The starting design is an 88-residue helical minibinder that lays its second and third helices against a bacterial PXPV repeat-containing protein.

Target sequence: MKFIIPFLLAVLISGTCQADPPHLRDRQTGKYLGNLSANPYDPNSVSNPHGQYGSEYSQDSINNPHGQYGSRYSNDSVNNPHATNPPAIYDNNGYDTRYRY

Starting binder: DRRREEALRMAESYERYFRRRGSDSPSMRKLILILKLLRLDLRQPGVSARRALRIAADVLDQIPPDPEDREDFEDVKEFFRYYERRLQ

In silico complex, binder last:
Amino acid sequence: MKFIIPFLLAVLISGTCQADPPHLRDRQTGKYLGNLSANPYDPNSVSNPHGQYGSEYSQDSINNPHGQYGSRYSNDSVNNPHATNPPAIYDNNGYDTRYRY
Amino acid sequence: DRRREEALRMAESYERYFRRRGSDSPSMRKLILILKLLRLDLRQPGVSARRALRIAADVLDQIPPDPEDREDFEDVKEFFRYYERRLQ
Repeated sequence: MKFIIPFLLAVLISGTCQADPPHLRDRQTGKYLGNLSANPYDPNSVSNPHGQYGSEYSQDSINNPHGQYGSRYSNDSVNNPHATNPPAIYDNNGYDTRYRY
Repeated sequence: DRRREEALRMAESYERYFRRRGSDSPSMRKLILILKLLRLDLRQPGVSARRALRIAADVLDQIPPDPEDREDFEDVKEFFRYYERRLQ
């Protein structure tokens, strides 16, 4: 039903800010790697130095230089310029780079 | 394909410029992160460069820049939009 589809899409777009702003995932597994909020107090932000996704000590953090997602040597890491599976950006409109052709 | 390589080199140049300037603001750290992610996407042969640039620009539109970084955000967004329109 055409009318219902536009309404649901509009609700998803306007309502997603609280659920998750633009965020990162492991493109292969879909694992959530934190959001891109600049707020350092957001528990899910890569900018939160005490959070699961922003701490230099968390295994899930792109900021951990020894972790899967932060090491200069990992194929899954934002900091490896030769990574073969770097984290992917997902916007709050549900645009997902892993569905690219 | 030449435009994909141009976009990649431009993203690397912006990242290097901002890093050398030594800015440490929260919004500049985000801008640099988005440039890194874009550069990595542009190297992935299965990733659409046009979509990667569009997503990066849309993400920057959702990040409020600190006042000192506002012009830099607009410059990088213009770079993303320029190549998005010119890539397949």

Every complex described here is modelled, and every binding outcome is a prediction drawn from those models rather than a measurement.

On the binder's helix 2, L33, L37 and L40 cover a hydrophobic patch formed by target L24, I62, V78, P81, P86 and I89. Around them, binder K30 and K36 hydrogen-bond to target S47 and N79, and binder D41 forms a salt bridge with target R27. In the following loop, binder Q44 bonds to the backbone of target A83. Helix 3 rests against target P22, I89, Y95 and R100. Each round edits the incumbent, the best design so far.

Q: How does K30→E look for binding?

A: Promising: predicted binding improves. The lysine on helix 2 leans on target L36 and hydrogen-bonds to target S47. Glutamate keeps that bond and settles against target S37 and A38, while the pose shifts and binder V59 reaches target L36. The benefit may come from this reseating as much as from the reversed charge. E30 is carried forward.

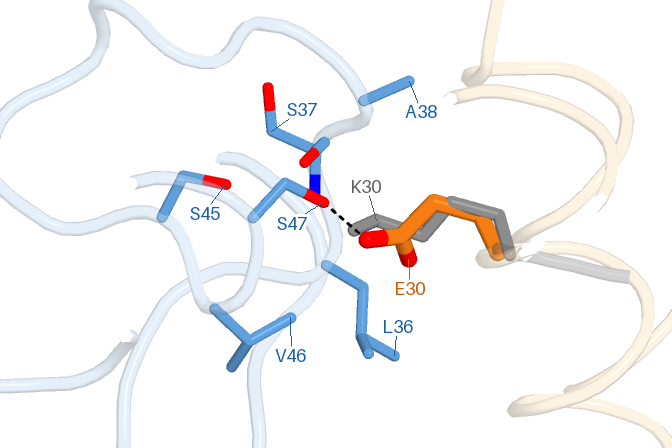
K30→E near target L36, S37, A38 and S47, with the old side chain gray, the new one orange and target residues blue. Here and below, any dashes link polar atoms that lie close in one sampled model; the discussion ignores those that don't recur across predictions.

Q: Does Q62→R gain or lose affinity compared with the incumbent?

A: Neither; computed affinity is about the same. Both side chains touch target P22 from helix 3. Arginine gives up a hydrogen bond to target N92, while binder I34 picks up target L36, perhaps an even trade. Q62 stays.

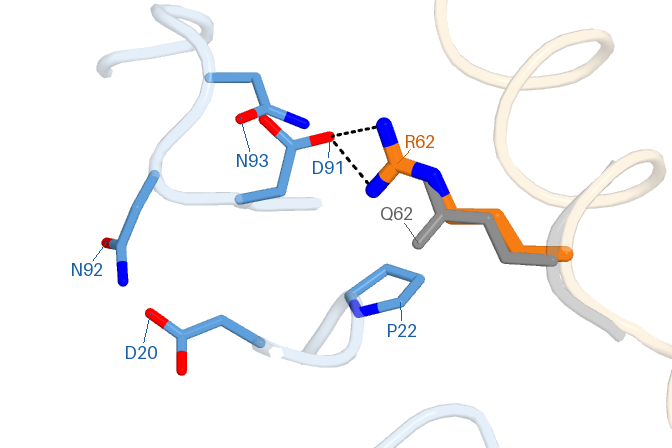
Q62→R beside target P22, D91 and N92.

Q: Would R51→Q bind more weakly than the incumbent, or more strongly?

A: Probably neither; the two are predicted to be roughly equal. The helix 3 arginine lies against target Y99 and bonds to its backbone, whereas glutamine only grazes target T97. Those arginine contacts seem to contribute little. The edit is not kept.

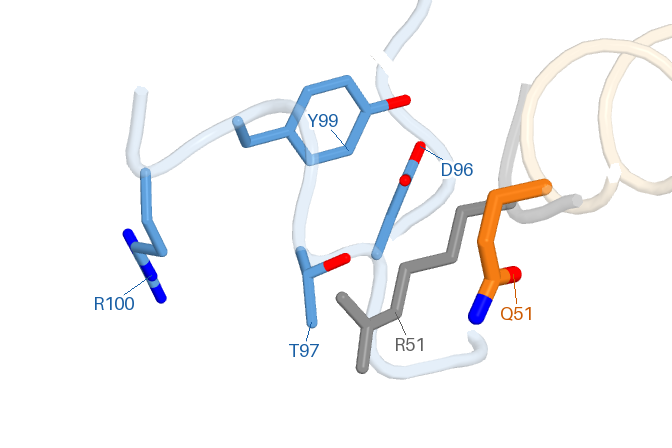
R51→Q with target T97, Y99 and R100.

Q: What is the outlook for binding with D58→R?

A: Favorable: modelled binding improves. Aspartate on helix 3 holds a negative charge close to target D91. Arginine forms a salt bridge with that residue and also rests on target Y95. Turning repulsion into attraction is the likely explanation, and R58 joins the incumbent.

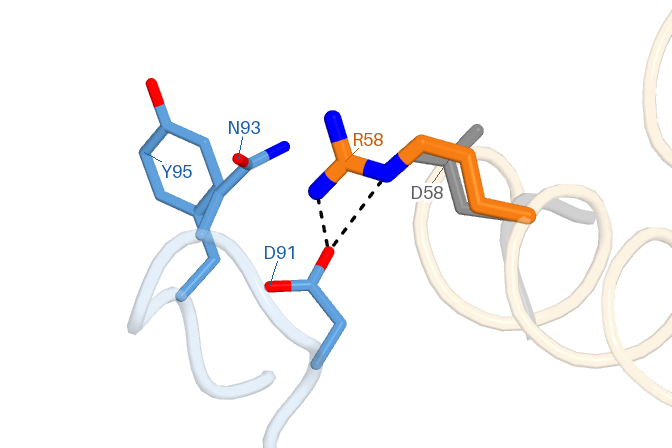
D58→R facing target D91, N93 and Y95.

Q: Is affinity gained or lost with L37→Y + L40→G + D72→Y?

A: It is gained, by prediction. Tyrosine at 37 keeps the leucine's contacts with target L24, V78 and I89 and extends to target I62 and P87. A turn along helix 2, glycine surrenders most of the old packing on target V78, P81 and P86. Position 72, on helix 4, has no lasting target contact before or after. The aromatic ring plausibly fills the patch better, with glycine making room, but this round cannot apportion credit. All three edits are carried forward.

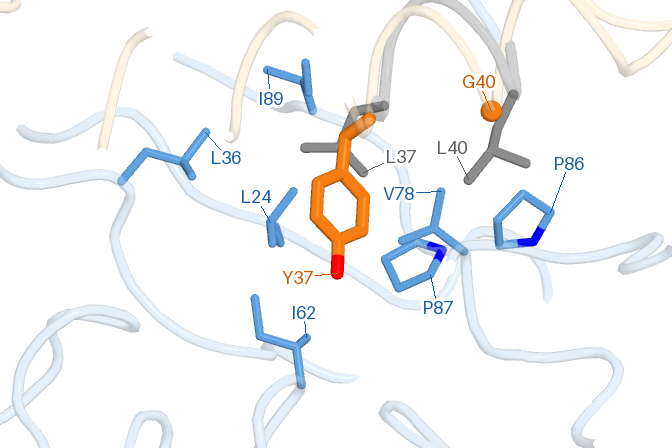
L37→Y + L40→G among target L24, I62, V78, P86, P87 and I89.

Q: Would S27→A + I55→E + I63→W make binding weaker or stronger?

A: Much weaker, according to the prediction. Position 55 on helix 3 exchanges hydrophobic contact with target I89 for a place against target D91, putting two acids together. Alanine at 27 loses a faint touch on target A38, and the loop tryptophan lies on target A38 and N39. Binder E30 also loses its bond to target S47. The new glutamate is a reasonable suspect, though it is not isolated. The incumbent stands.

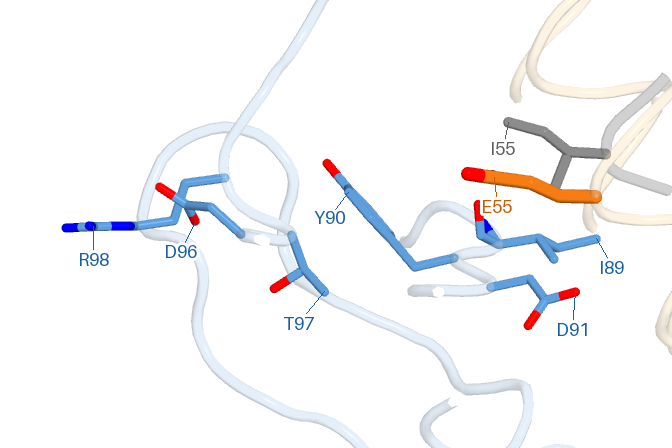
I55→E near target I89, D91 and T97.

Q: How does binding fare with Y37→L?

A: Poorly; predicted binding deteriorates sharply. Leucine still meets target L24, V78, P87 and I89 and adds target L36, but leaves target I62 to binder L33. Further along the helix, binder P26 and E30 lose contacts. With glycine at 40, leucine appears too small to seat helix 2 as tyrosine does. Y37 stays.

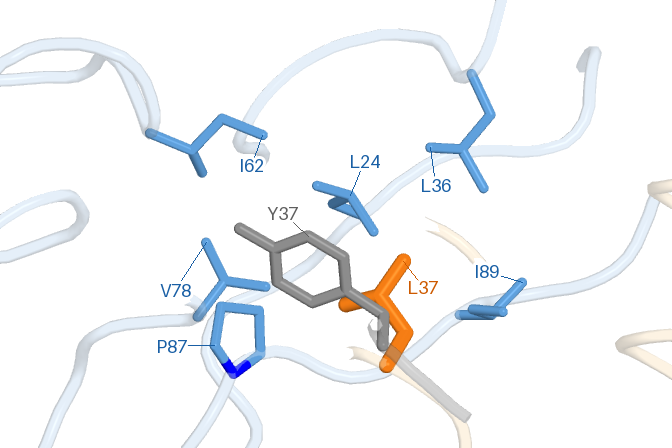
Y37→L amid target L24, L36, I62, V78 and I89.

Q: Does R51→E raise or lower affinity?

A: Neither; modelled affinity is essentially conserved. In this incumbent the arginine only brushes target Y101. Glutamate hydrogen-bonds to target T97 and lies against target R98, which also gains a backbone bond to binder S48. Extra contacts with the target's tail apparently bring little, and R51 remains.

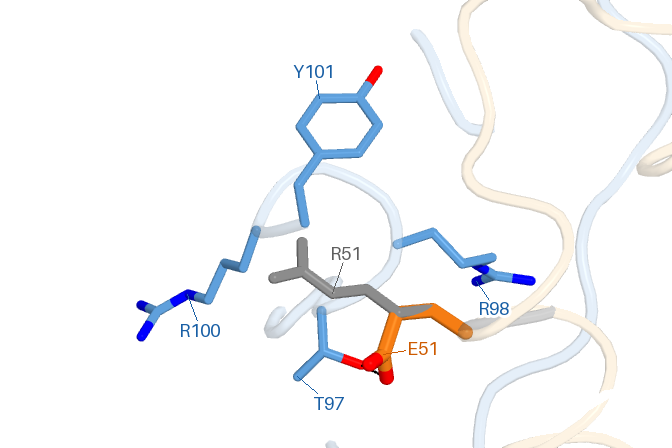
R51→E alongside target T97, R98 and Y101.

Q: Would Y37→I be a weaker binder than the incumbent, or a stronger one?

A: It is expected to be far weaker. Isoleucine touches target L24, L36 and I89 but lets go of target I62, V78 and P87, and binder Q44 loses its bond to target A83. Although binder L33 takes over some packing, hydrophobicity without the ring's reach seems insufficient. The edit is dropped.

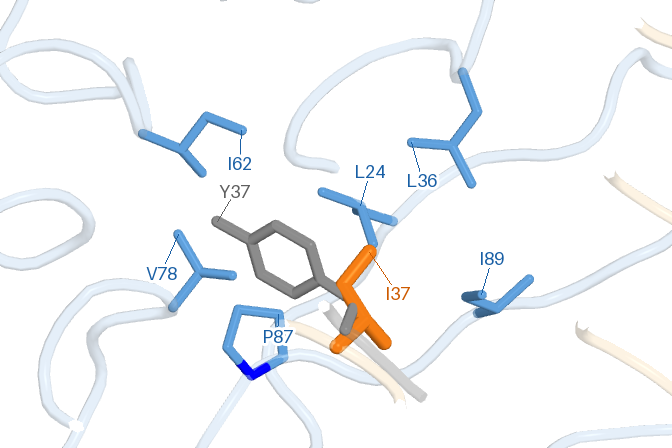
Y37→I with target L24, I62, V78, P87 and I89.

Q: How does I34→R + R43→M + R58→A look for binding?

A: Very poor: computed binding falls steeply. The variant has no reliable placement on the target, so its contacts are unknown. Alanine cannot keep the salt bridge from position 58 to target D91, and arginine at 34 brings charge to a site bordering hydrophobic target L36 and I89. Binder R43 only skims target P81 in the incumbent. The blame cannot be divided, and none of the edits is kept.

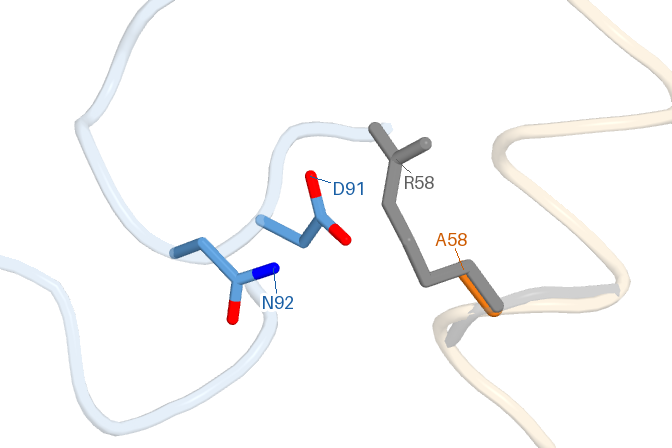
R58→A near target D91 and N92, with the variant laid onto the incumbent's pose.

Q: Does the V59→T variant gain or lose affinity?

A: Neither; predicted affinity holds about level. Valine on helix 3 touches target P22, I89 and D91. Threonine retains the first two, probably because it has nearly the same branched shape. The incumbent keeps V59.

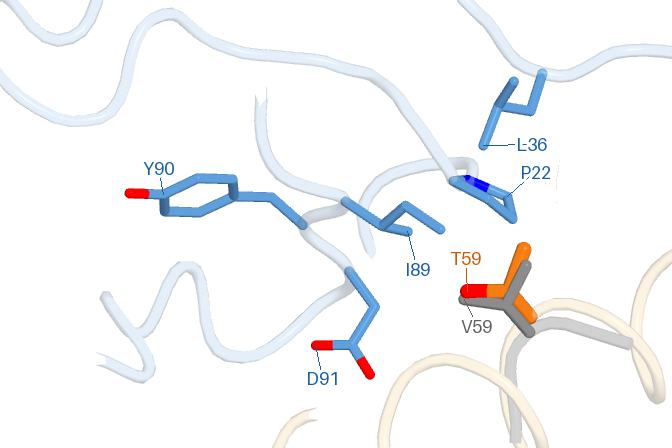
V59→T against target P22, I89 and D91.

Q: Would Q44→N + R51→T + I55→E weaken binding or strengthen it?

A: Weaken it greatly, in the prediction, and no dependable pose emerges. The shorter asparagine may fall short of the target A83 backbone, and glutamate puts charge where isoleucine covers target I89. Since position 51 has tolerated other substitutions, the edits at 44 and 55 are the likelier causes. All three are set aside.

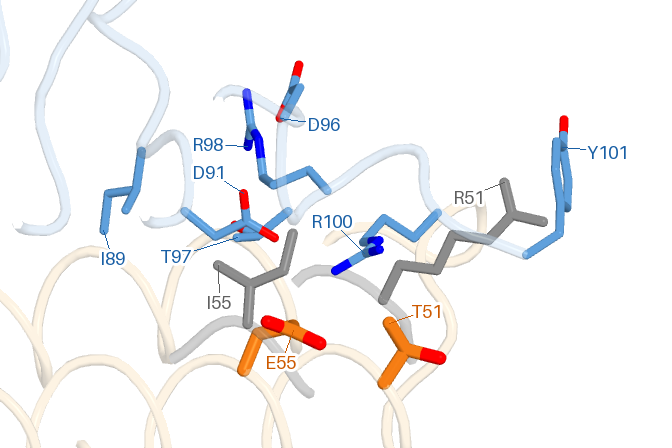
I55→E + R51→T near target I89, D91, R98 and Y101.

Q: What are the binding prospects of Y37→L + G40→L + Q44→E?

A: Poor; modelled binding drops a long way. Leucine at 40 regains target V78, P81 and P86, but leucine at 37 holds only target V78 and I89. Glutamate at 44 leaves target A83, T84 and P86 for a salt bridge with target R98, and binder D41 loses its bridge to target R27. Refilling position 40 and adding an ion pair apparently cannot cover these losses. The incumbent is unchanged.

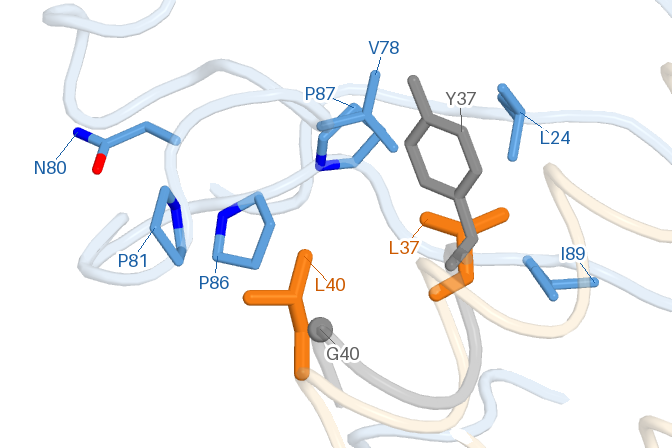
Y37→L + G40→L among target V78, P81, P86 and I89.

Q: Does affinity rise or fall with D41→Y + R51→T + R58→E?

A: Predicted affinity falls heavily, and the binder cannot be placed with confidence. Tyrosine removes the charge that pairs with target R27, while glutamate at 58 would face target D91 with a like charge. Losing both salt bridges probably matters more than altering the peripheral position 51, although the effects are not separated. Nothing is carried forward.

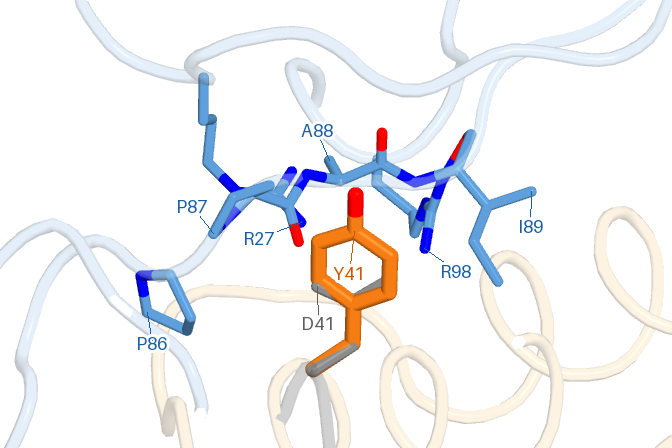
D41→Y near target R27, P86 and P87, with the variant superposed on the incumbent's pose.

Q: Would P26→G + Y37→V + G40→S bind less tightly or more tightly?

A: Far less tightly, as modelled. Of the tyrosine's partners, valine retains only target I89. Glycine at 26 loosens the proline's contact with target A38, while serine at 40 meets target P86. The shrunken side chain at 37 fits the earlier single edits there, but the other two changes may contribute. The variant is discarded.

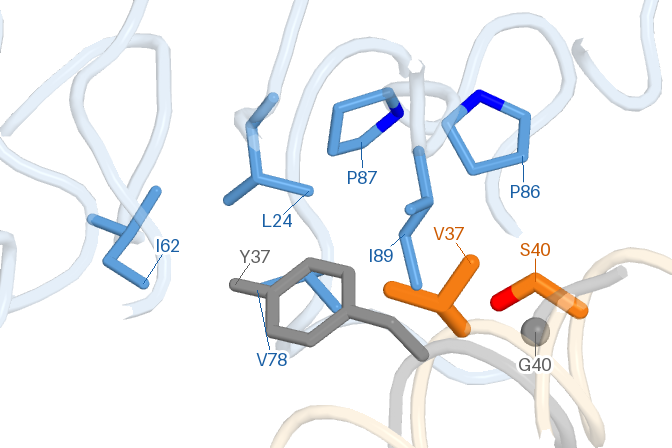
Y37→V + G40→S beside target I62, V78, P86 and I89.

Q: How does G40→P look for binding?

A: Very unfavorable: predicted binding deteriorates severely. Glycine sits just within reach of target V78 and P86, and the proline variant yields no trustworthy pose to compare. Proline lacks the backbone NH that a helix needs, so it may distort helix 2 between binder Y37 and D41. G40 stays.

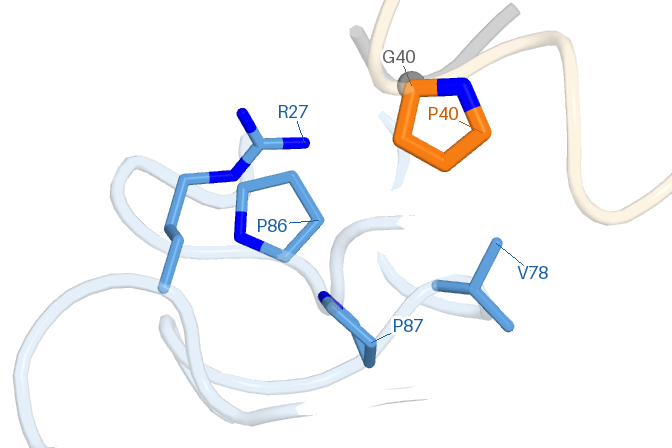
G40→P next to target V78, P86 and P87.

Q: Does Q44→S gain or lose affinity against the incumbent?

A: It loses a great deal of predicted affinity. Glutamine reaches from the binder's loop to bond with the backbone of target A83 and lie along target T84 and P86. Serine makes no persistent contact. It can form hydrogen bonds too, but seems too short to span this gap. Q44 is retained.

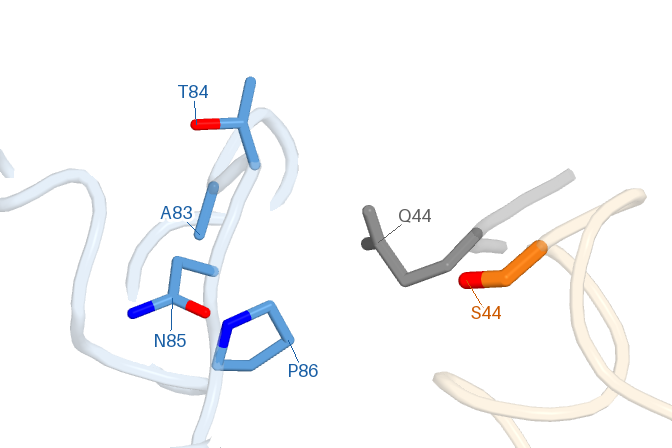
Q44→S opposite target A83, T84, N85 and P86.

The best design overall carries K30→E + L37→Y + L40→G + D58→R + D72→Y. It is predicted to bind far better than the starting design, and its interface is modelled with confidence.

Its sequence is: DRRREEALRMAESYERYFRRRGSDSPSMRELILILKYLRGDLRQPGVSARRALRIAARVLDQIPPDPEDREYFEDVKEFFRYYERRLQ

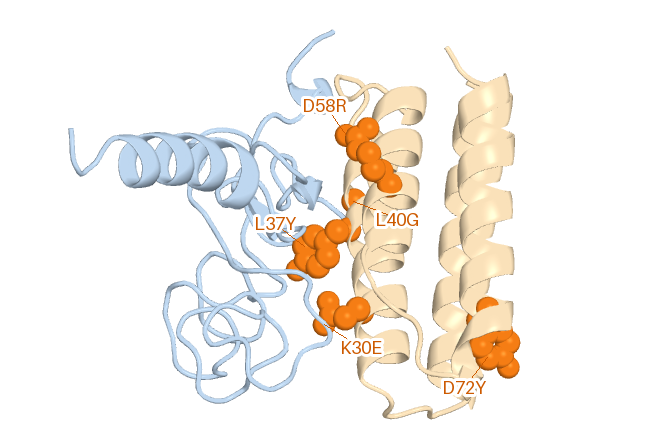
The whole final complex, with the target pale blue, the binder pale orange and side chains that differ from the start as orange spheres.

The predictions favor a large aromatic side chain at binder position 37, where tyrosine spans target L24, I62, V78, P87 and I89. Glycine at 40 accompanies it, though its own benefit is untested, as is that of Y72. Around this center they favor binder E30 against target S37, A38 and S47, a glutamine at 44 long enough to reach the target A83 backbone, and complementary charges: arginine at 58 for target D91 and, less directly supported, aspartate at 41 for target R27. Binder I55 and V59 add cover over target I89, with threonine tolerated at 59, while positions 51 and 62 are indifferent to the single edits tried.

The predictions disfavor smaller aliphatic residues at 37, proline at 40 and a short side chain at 44. On the evidence of combined edits, they also argue against giving up the salt bridges or placing an acid at 55 or 58, close to target D91.